# Side-chain replacements in a minibinder against a CdiA-CT RNase A domain

The target is a bacterial CdiA-CT RNase A domain-containing protein from Cyanophyceae.

Target sequence: MLTHWKQSLAKSAGLLAVLTLVQSLYFTQSASAQCVPSNFSSNWLQRQEYLGGHTIDRHVGKSDQQLVDRLINAPRISAASTYSDLGTAATNIQAALRANRNRLNSWVLDAARGEKRAVNYRAREVVGRVASRPASMSNISNSRKLRAVMKKTAKGDCLLLTSYPAR

Starting binder: NNEDNKYSDKREKEIFKQLAEAYEKVLEELERQIKAGELSPEERRELLENALSKVKNLYEDVKSSDLDVPDILKQLEEIMERAEKLLKE

All structures and binding outcomes here are computed predictions, not measurements.

## Lys25Phe

Would you expect phenylalanine in place of Lys25 to loosen this binder's hold?

No, the predicted hold tightens greatly, and this design becomes the parent sequence. Lysine, on the binder's first helix, only grazes target Asn43, whereas phenylalanine packs against Asn43, Gln46 and Arg47. Its ring probably offers these polar side chains a broad surface without a positive charge near the arginine.

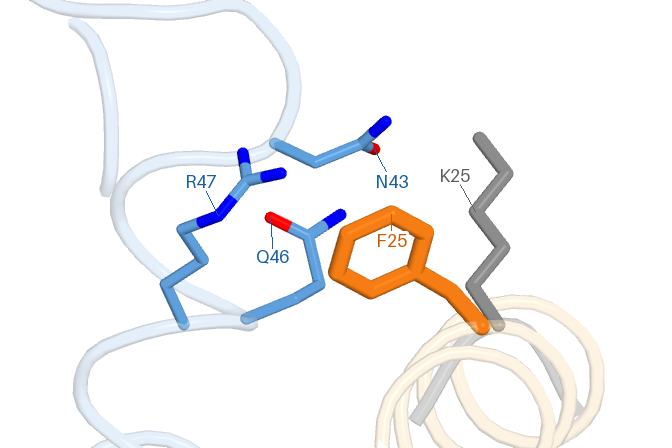
Lys25Phe, with the old side chain gray, the new one orange, and target Asn43, Gln46 and Arg47 blue. These views use one predicted model apiece and draw its polar contacts as dashes; the text follows the consensus of the predictions, so the two can differ.

## Leu30Ile

Should isoleucine in place of Leu30 be considered a downgrade?

No, it is predicted to be a lateral move, and the parent sequence stays. Isoleucine reaches target Tyr50 where leucine has no steady contact, and binder Gln33 and Leu47 also engage that tyrosine, all without evident benefit.

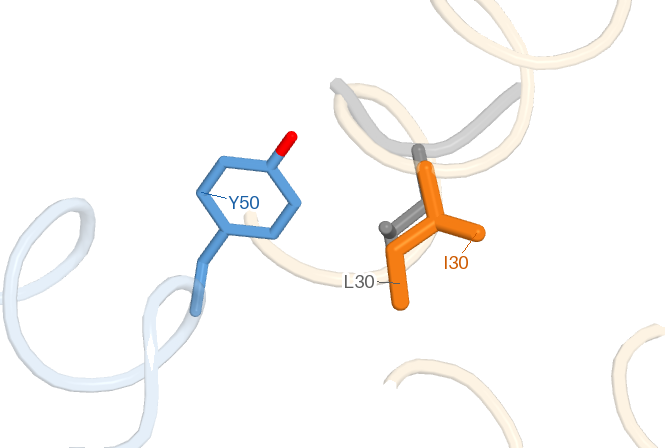
Leu30Ile beside target Tyr50.

## Tyr23Ser, Lys54Ala, Asn57Lys

Serine in place of Tyr23, alanine in place of Lys54, lysine in place of Asn57: good idea or bad?

Bad idea; predicted binding drops sharply, and no reliable pose emerges. In the parent sequence, Tyr23 rests on target Ile56, while on the second helix Lys54 forms a salt bridge with target Glu49 and Asn57 hydrogen-bonds to target Asp57. The two smaller side chains probably cannot reach their partners.

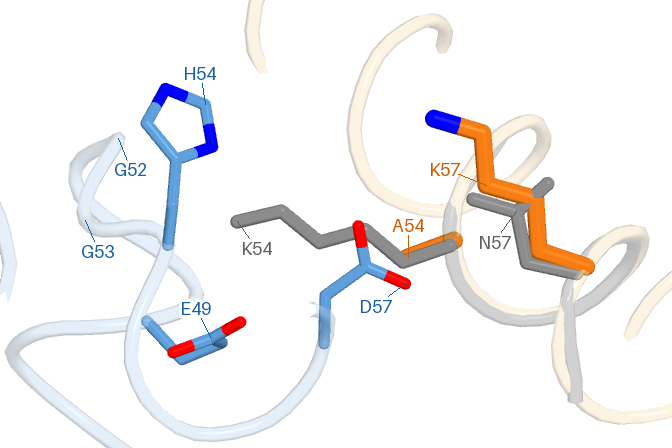
Lys54Ala and Asn57Lys overlaid on the parent pose, near target Glu49, Gly53 and Asp57.

## Ala22Val

Would you expect valine in place of Ala22 to weaken the grip?

No, the modelled grip is about the same, so alanine stays. Valine packs against target Gln46, Ile56 and Leu86, which alanine merely brushes. However, binder Leu19 and Tyr23 lose contact with target Val60 and Ile56, perhaps cancelling the gain.

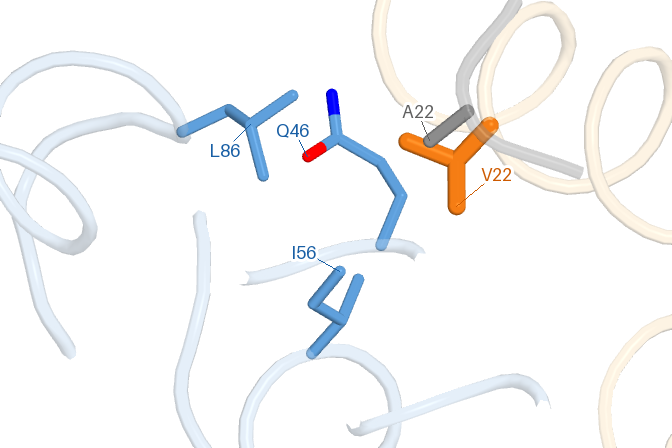
Ala22Val among target Gln46, Ile56 and Leu86.

## Ile15Tyr, Tyr23Lys, Leu30Trp

Is a design with tyrosine in place of Ile15, lysine in place of Tyr23 and tryptophan in place of Leu30 a downgrade?

Yes, a large predicted downgrade, with its placement uncertain. Binder Ile15 lies against target Gly61, where a ring may not fit, and lysine may suit the nonpolar target Ile56 less than tyrosine does. These effects cannot be separated from the tryptophan's.

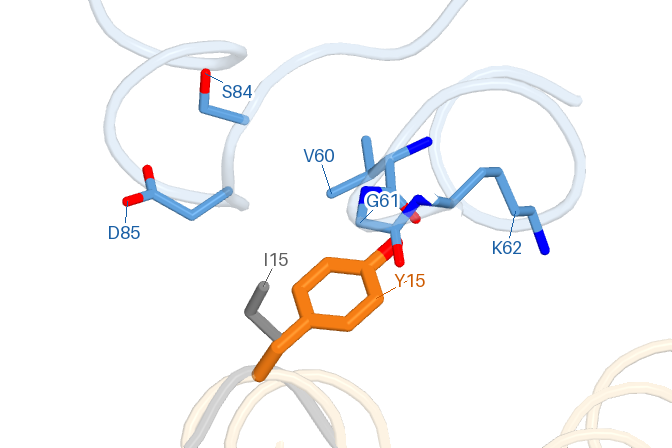
Ile15Tyr overlaid on the parent pose, near target Val60, Gly61 and Asp85.

## Arg11Lys, Gln18Ile, Lys54His

Lysine in place of Arg11, isoleucine in place of Gln18, histidine in place of Lys54: good or bad for binding?

Bad; computed binding falls steeply, leaving no dependable pose. The original residues all make polar links: Arg11 to target Asp85, Gln18 to the backbone of target Leu86, and Lys54 to target Glu49 and Gly53. Any of these may be disrupted.

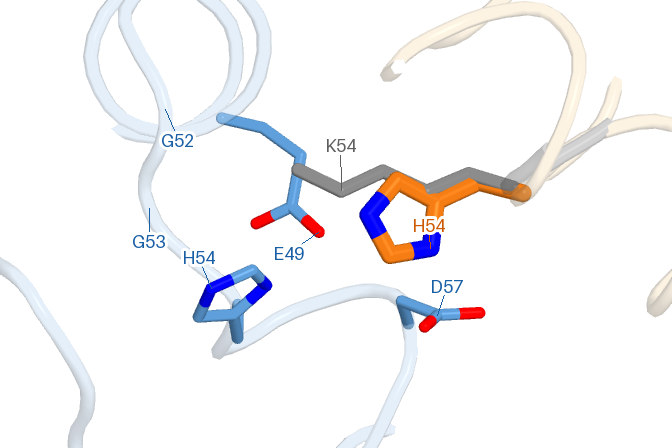
Lys54His overlaid on the parent pose, near target Glu49, Gly53 and Asp57.

## Arg11Tyr, Ile15Glu, Leu47Ile

Would tyrosine in place of Arg11, glutamate in place of Ile15 and isoleucine in place of Leu47 loosen the hold?

Yes, the predicted hold loosens greatly, and the new contacts are unclear. Removing arginine's salt bridge while adding an acid nearby could turn attraction to target Asp85 into repulsion. Binder Leu47's packing against target Leu51 may also suffer.

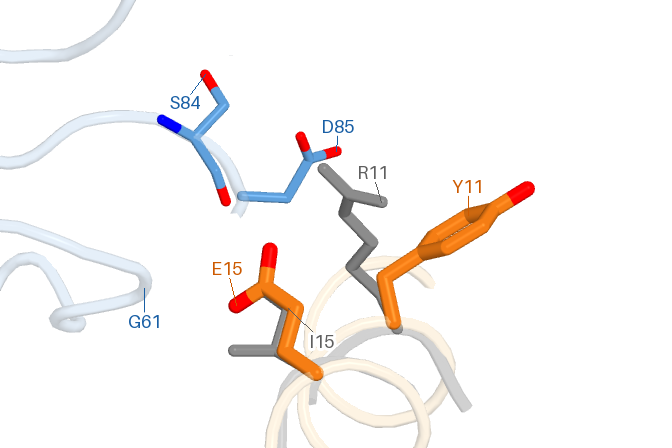
Arg11Tyr and Ile15Glu overlaid on the parent pose, near target Gly61, Ser84 and Asp85.

## Glu29Ile

Should isoleucine in place of Glu29 count as a step down from the parent sequence?

Yes, it is a predicted step down. Both side chains lie against target Tyr50, which even gains other binder contacts, so packing does not explain the loss. Glutamate's negative charge may complement nearby target Arg47.

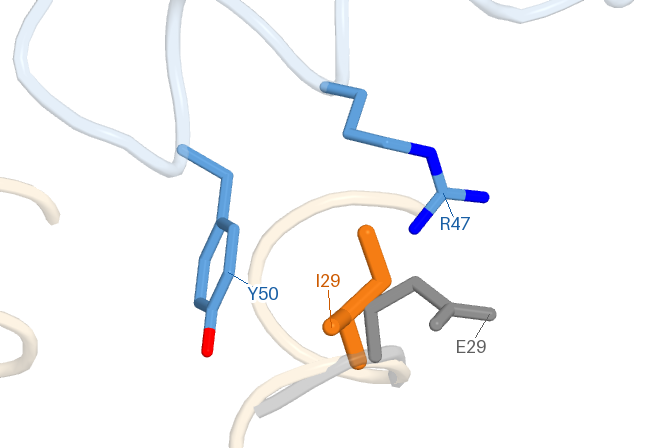
Glu29Ile beside target Arg47 and Tyr50.

## Leu47Lys

Lysine in place of Leu47: good idea or bad?

Neither, really. Predicted binding holds steady, and leucine stays. This second-helix position trades target Leu51 for Tyr50, which binder Leu30 and Gln33 also engage. Meanwhile, binder Lys54 loses its hydrogen bond to the backbone of target Glu49, possibly evening things out.

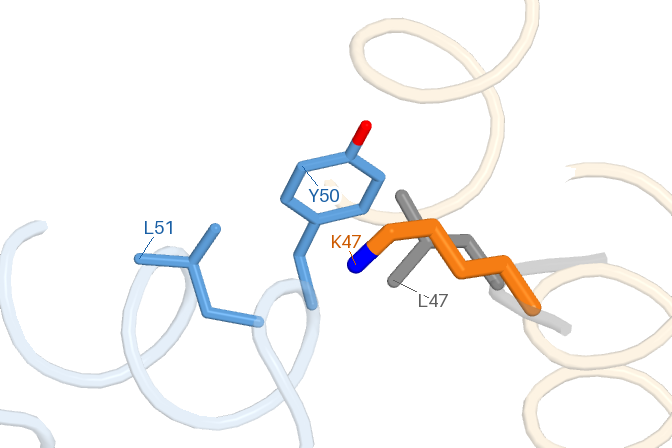
Leu47Lys beside target Tyr50 and Leu51.

## Lys54Val

Would you expect valine in place of Lys54 to loosen the hold?

Yes, the modelled hold is far looser, with no trustworthy pose. Lysine pairs with the charge of target Glu49, hydrogen-bonds to the backbones of Glu49 and Gly53, and lies along Asp57. Short, nonpolar valine cannot supply those polar links, suggesting that reach and charge matter here.

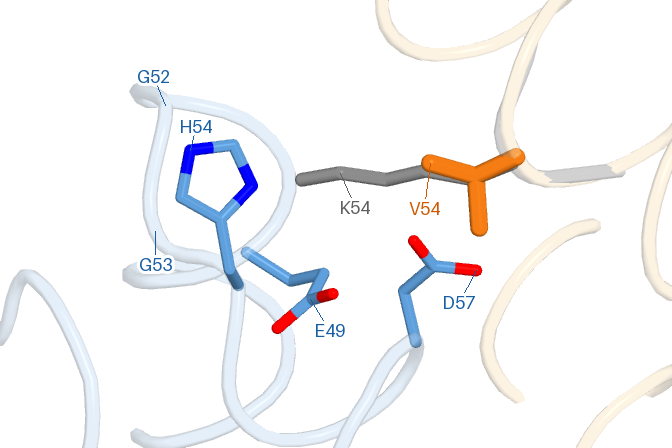
Lys54Val overlaid on the parent pose, near target Glu49, Gly53 and Asp57.

## Gln33His

Is histidine in place of Gln33 a downgrade?

No, it is a predicted upgrade and joins the parent sequence. Glutamine only skims target Tyr50, while histidine settles against it, as do binder Leu30 and Leu47. Contact between the rings may explain the gain, which comes despite binder Arg32 approaching the like-charged target Arg47.

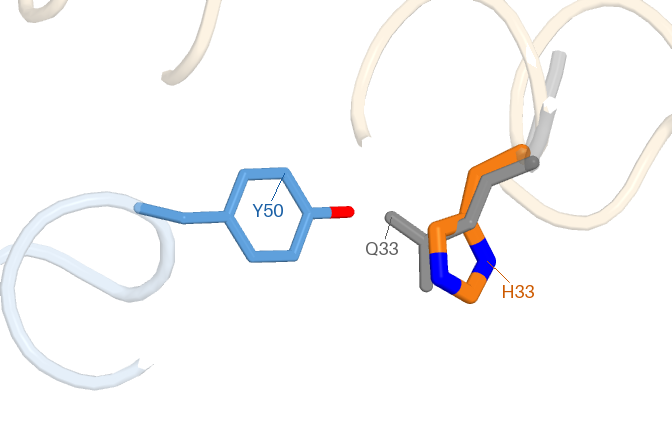
Gln33His beside target Tyr50.

## Ala22Leu, Phe25Leu, Leu30Arg

Leucine in place of both Ala22 and Phe25, arginine in place of Leu30: good idea or bad?

Bad idea; expected affinity plunges, and the binder cannot be placed reliably. Leucine may crowd alanine's spot by target Ile56, the ring against target Asn43, Gln46 and Arg47 disappears, and a charge replaces a nonpolar partner of target Tyr50. Each could contribute.

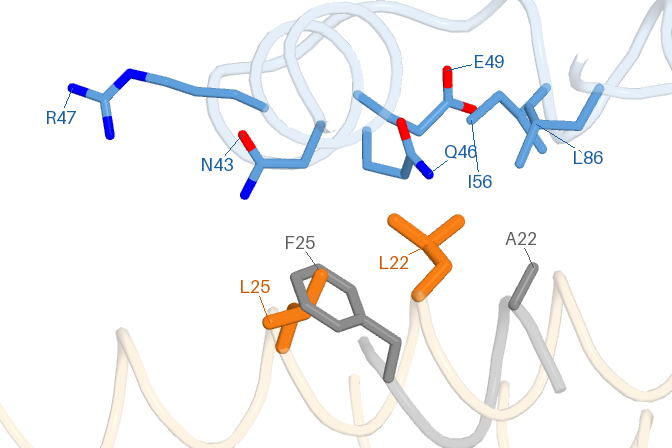
Ala22Leu and Phe25Leu near target Asn43, Gln46, Arg47 and Ile56.

## Gln18Leu

Would leucine in place of Gln18 weaken the grip?

Yes, the predicted grip is much weaker, and the pose is uncertain. Glutamine hydrogen-bonds to the backbone of target Leu86. Leucine is similar in size but lacks the amide, so that bond probably helps anchor the first helix.

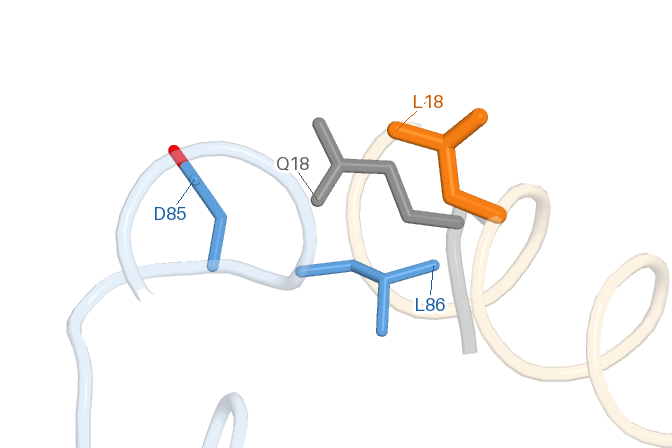
Gln18Leu beside target Asp85 and Leu86.

## His33Leu, Leu39Ile, Lys54His

Should leucine in place of His33, isoleucine in place of Leu39 and histidine in place of Lys54 be considered a downgrade?

Yes, a severe predicted downgrade, without a dependable pose. Binder His33 packs against target Tyr50, which loop residue Leu39 hardly reaches. Histidine at 54, shorter than lysine and mostly neutral, probably forfeits the salt bridge to target Glu49, though its share of the loss is unknown.

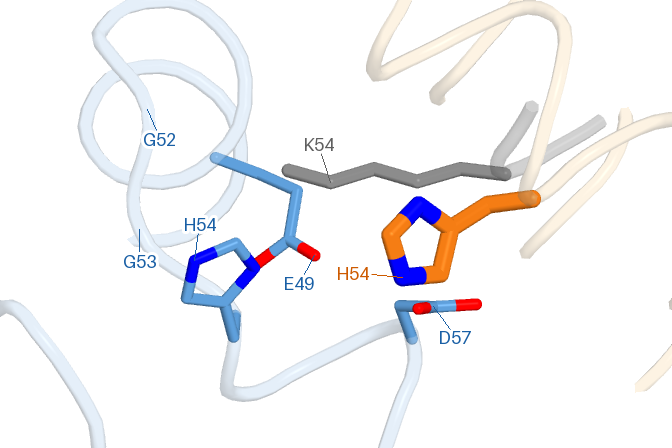
Lys54His overlaid on the parent pose, near target Glu49, Gly53 and Asp57.

## Tyr23Trp, Val26Phe, Asp61Tyr

Tryptophan in place of Tyr23, phenylalanine in place of Val26, tyrosine in place of Asp61: good or bad for binding?

Bad; modelled binding drops heavily, and the interface is unresolved. Larger side chains at 23 and 26 may crowd their target partners, Ile56 and Tyr50. Tyrosine also cannot reproduce aspartate's salt bridge with target Lys62.

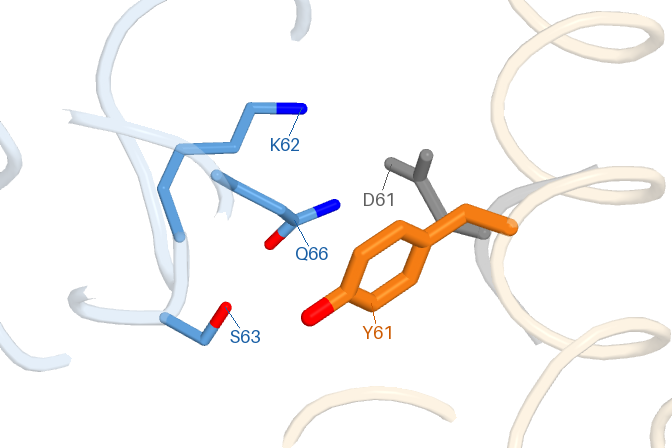
Asp61Tyr overlaid on the parent pose, near target Lys62, Ser63 and Gln66.

## Tyr7Glu, Leu30Ile, Asn57Lys

Would you expect glutamate in place of Tyr7, isoleucine in place of Leu30 and lysine in place of Asn57 to loosen the hold?

No, the predicted hold tightens, and all three join the parent sequence. Lysine turns a hydrogen bond with target Asp57 into a salt bridge, position 30 stays against target Tyr50, and position 7 has no steady contact either way. The charge pair is a plausible cause, but no design isolates it.

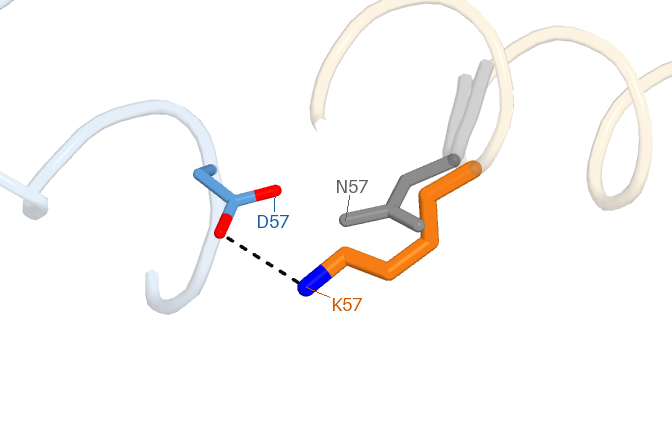
Asn57Lys beside target Asp57.

## Gln18Glu, Ala22Asp, Glu38Gly

Is a design with glutamate in place of Gln18, aspartate in place of Ala22 and glycine in place of Glu38 a downgrade?

Yes, a large predicted one, with no reliable placement. The new acids would sit near the target's nonpolar Ile56 and Leu86 and acidic Asp85, probably poor surroundings for negative charge. Binder Glu38 has no steady target contact, though glycine might loosen its loop.

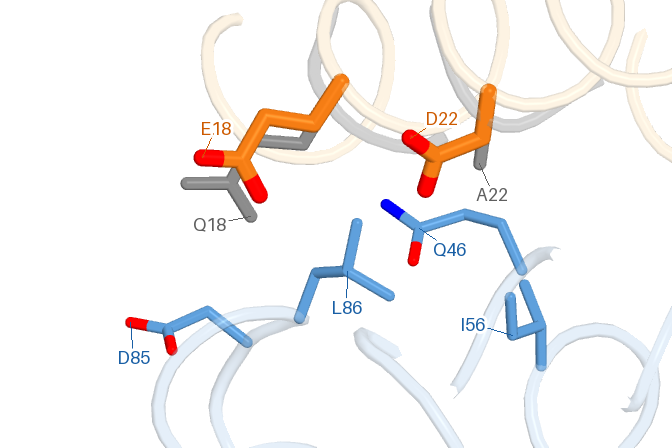
Gln18Glu and Ala22Asp overlaid on the parent pose, near target Gln46, Ile56, Asp85 and Leu86.

## What does this target want from a binder?

The best design carries Glu7, Phe25, Ile30, His33 and Lys57, and is predicted to bind far better than the start.

Its sequence: NNEDNKESDKREKEIFKQLAEAYEFVLEEIERHIKAGELSPEERRELLENALSKVKKLYEDVKSSDLDVPDILKQLEEIMERAEKLLKE

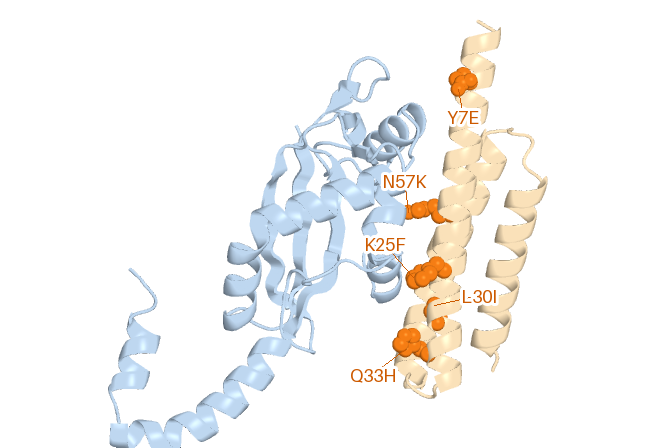
The final complex, with the target pale blue, the binder pale orange and replaced side chains as orange spheres.

On the binder's first helix, the predictions favor an amide at 18 for the backbone of target Leu86, an aromatic ring at 25 against target Asn43, Gln46 and Arg47, and histidine at 33 against target Tyr50. They also favor glutamate at 29, which forms a salt bridge with target Arg47 in the best design. On the second helix, they favor lysine at 54 for target Glu49 and Gly53 and, less certainly, lysine at 57 for target Asp57.

The models tolerate valine at 22, isoleucine at 30 and lysine at 47, but extra contacts alone do not ensure a gain. They disfavor the nonpolar replacements tried at 18, 29 and 54. Added bulk at 15, 22, 23 and 26 and acids facing target Asp85 or Leu86 also look risky, although that evidence comes only from combined replacements.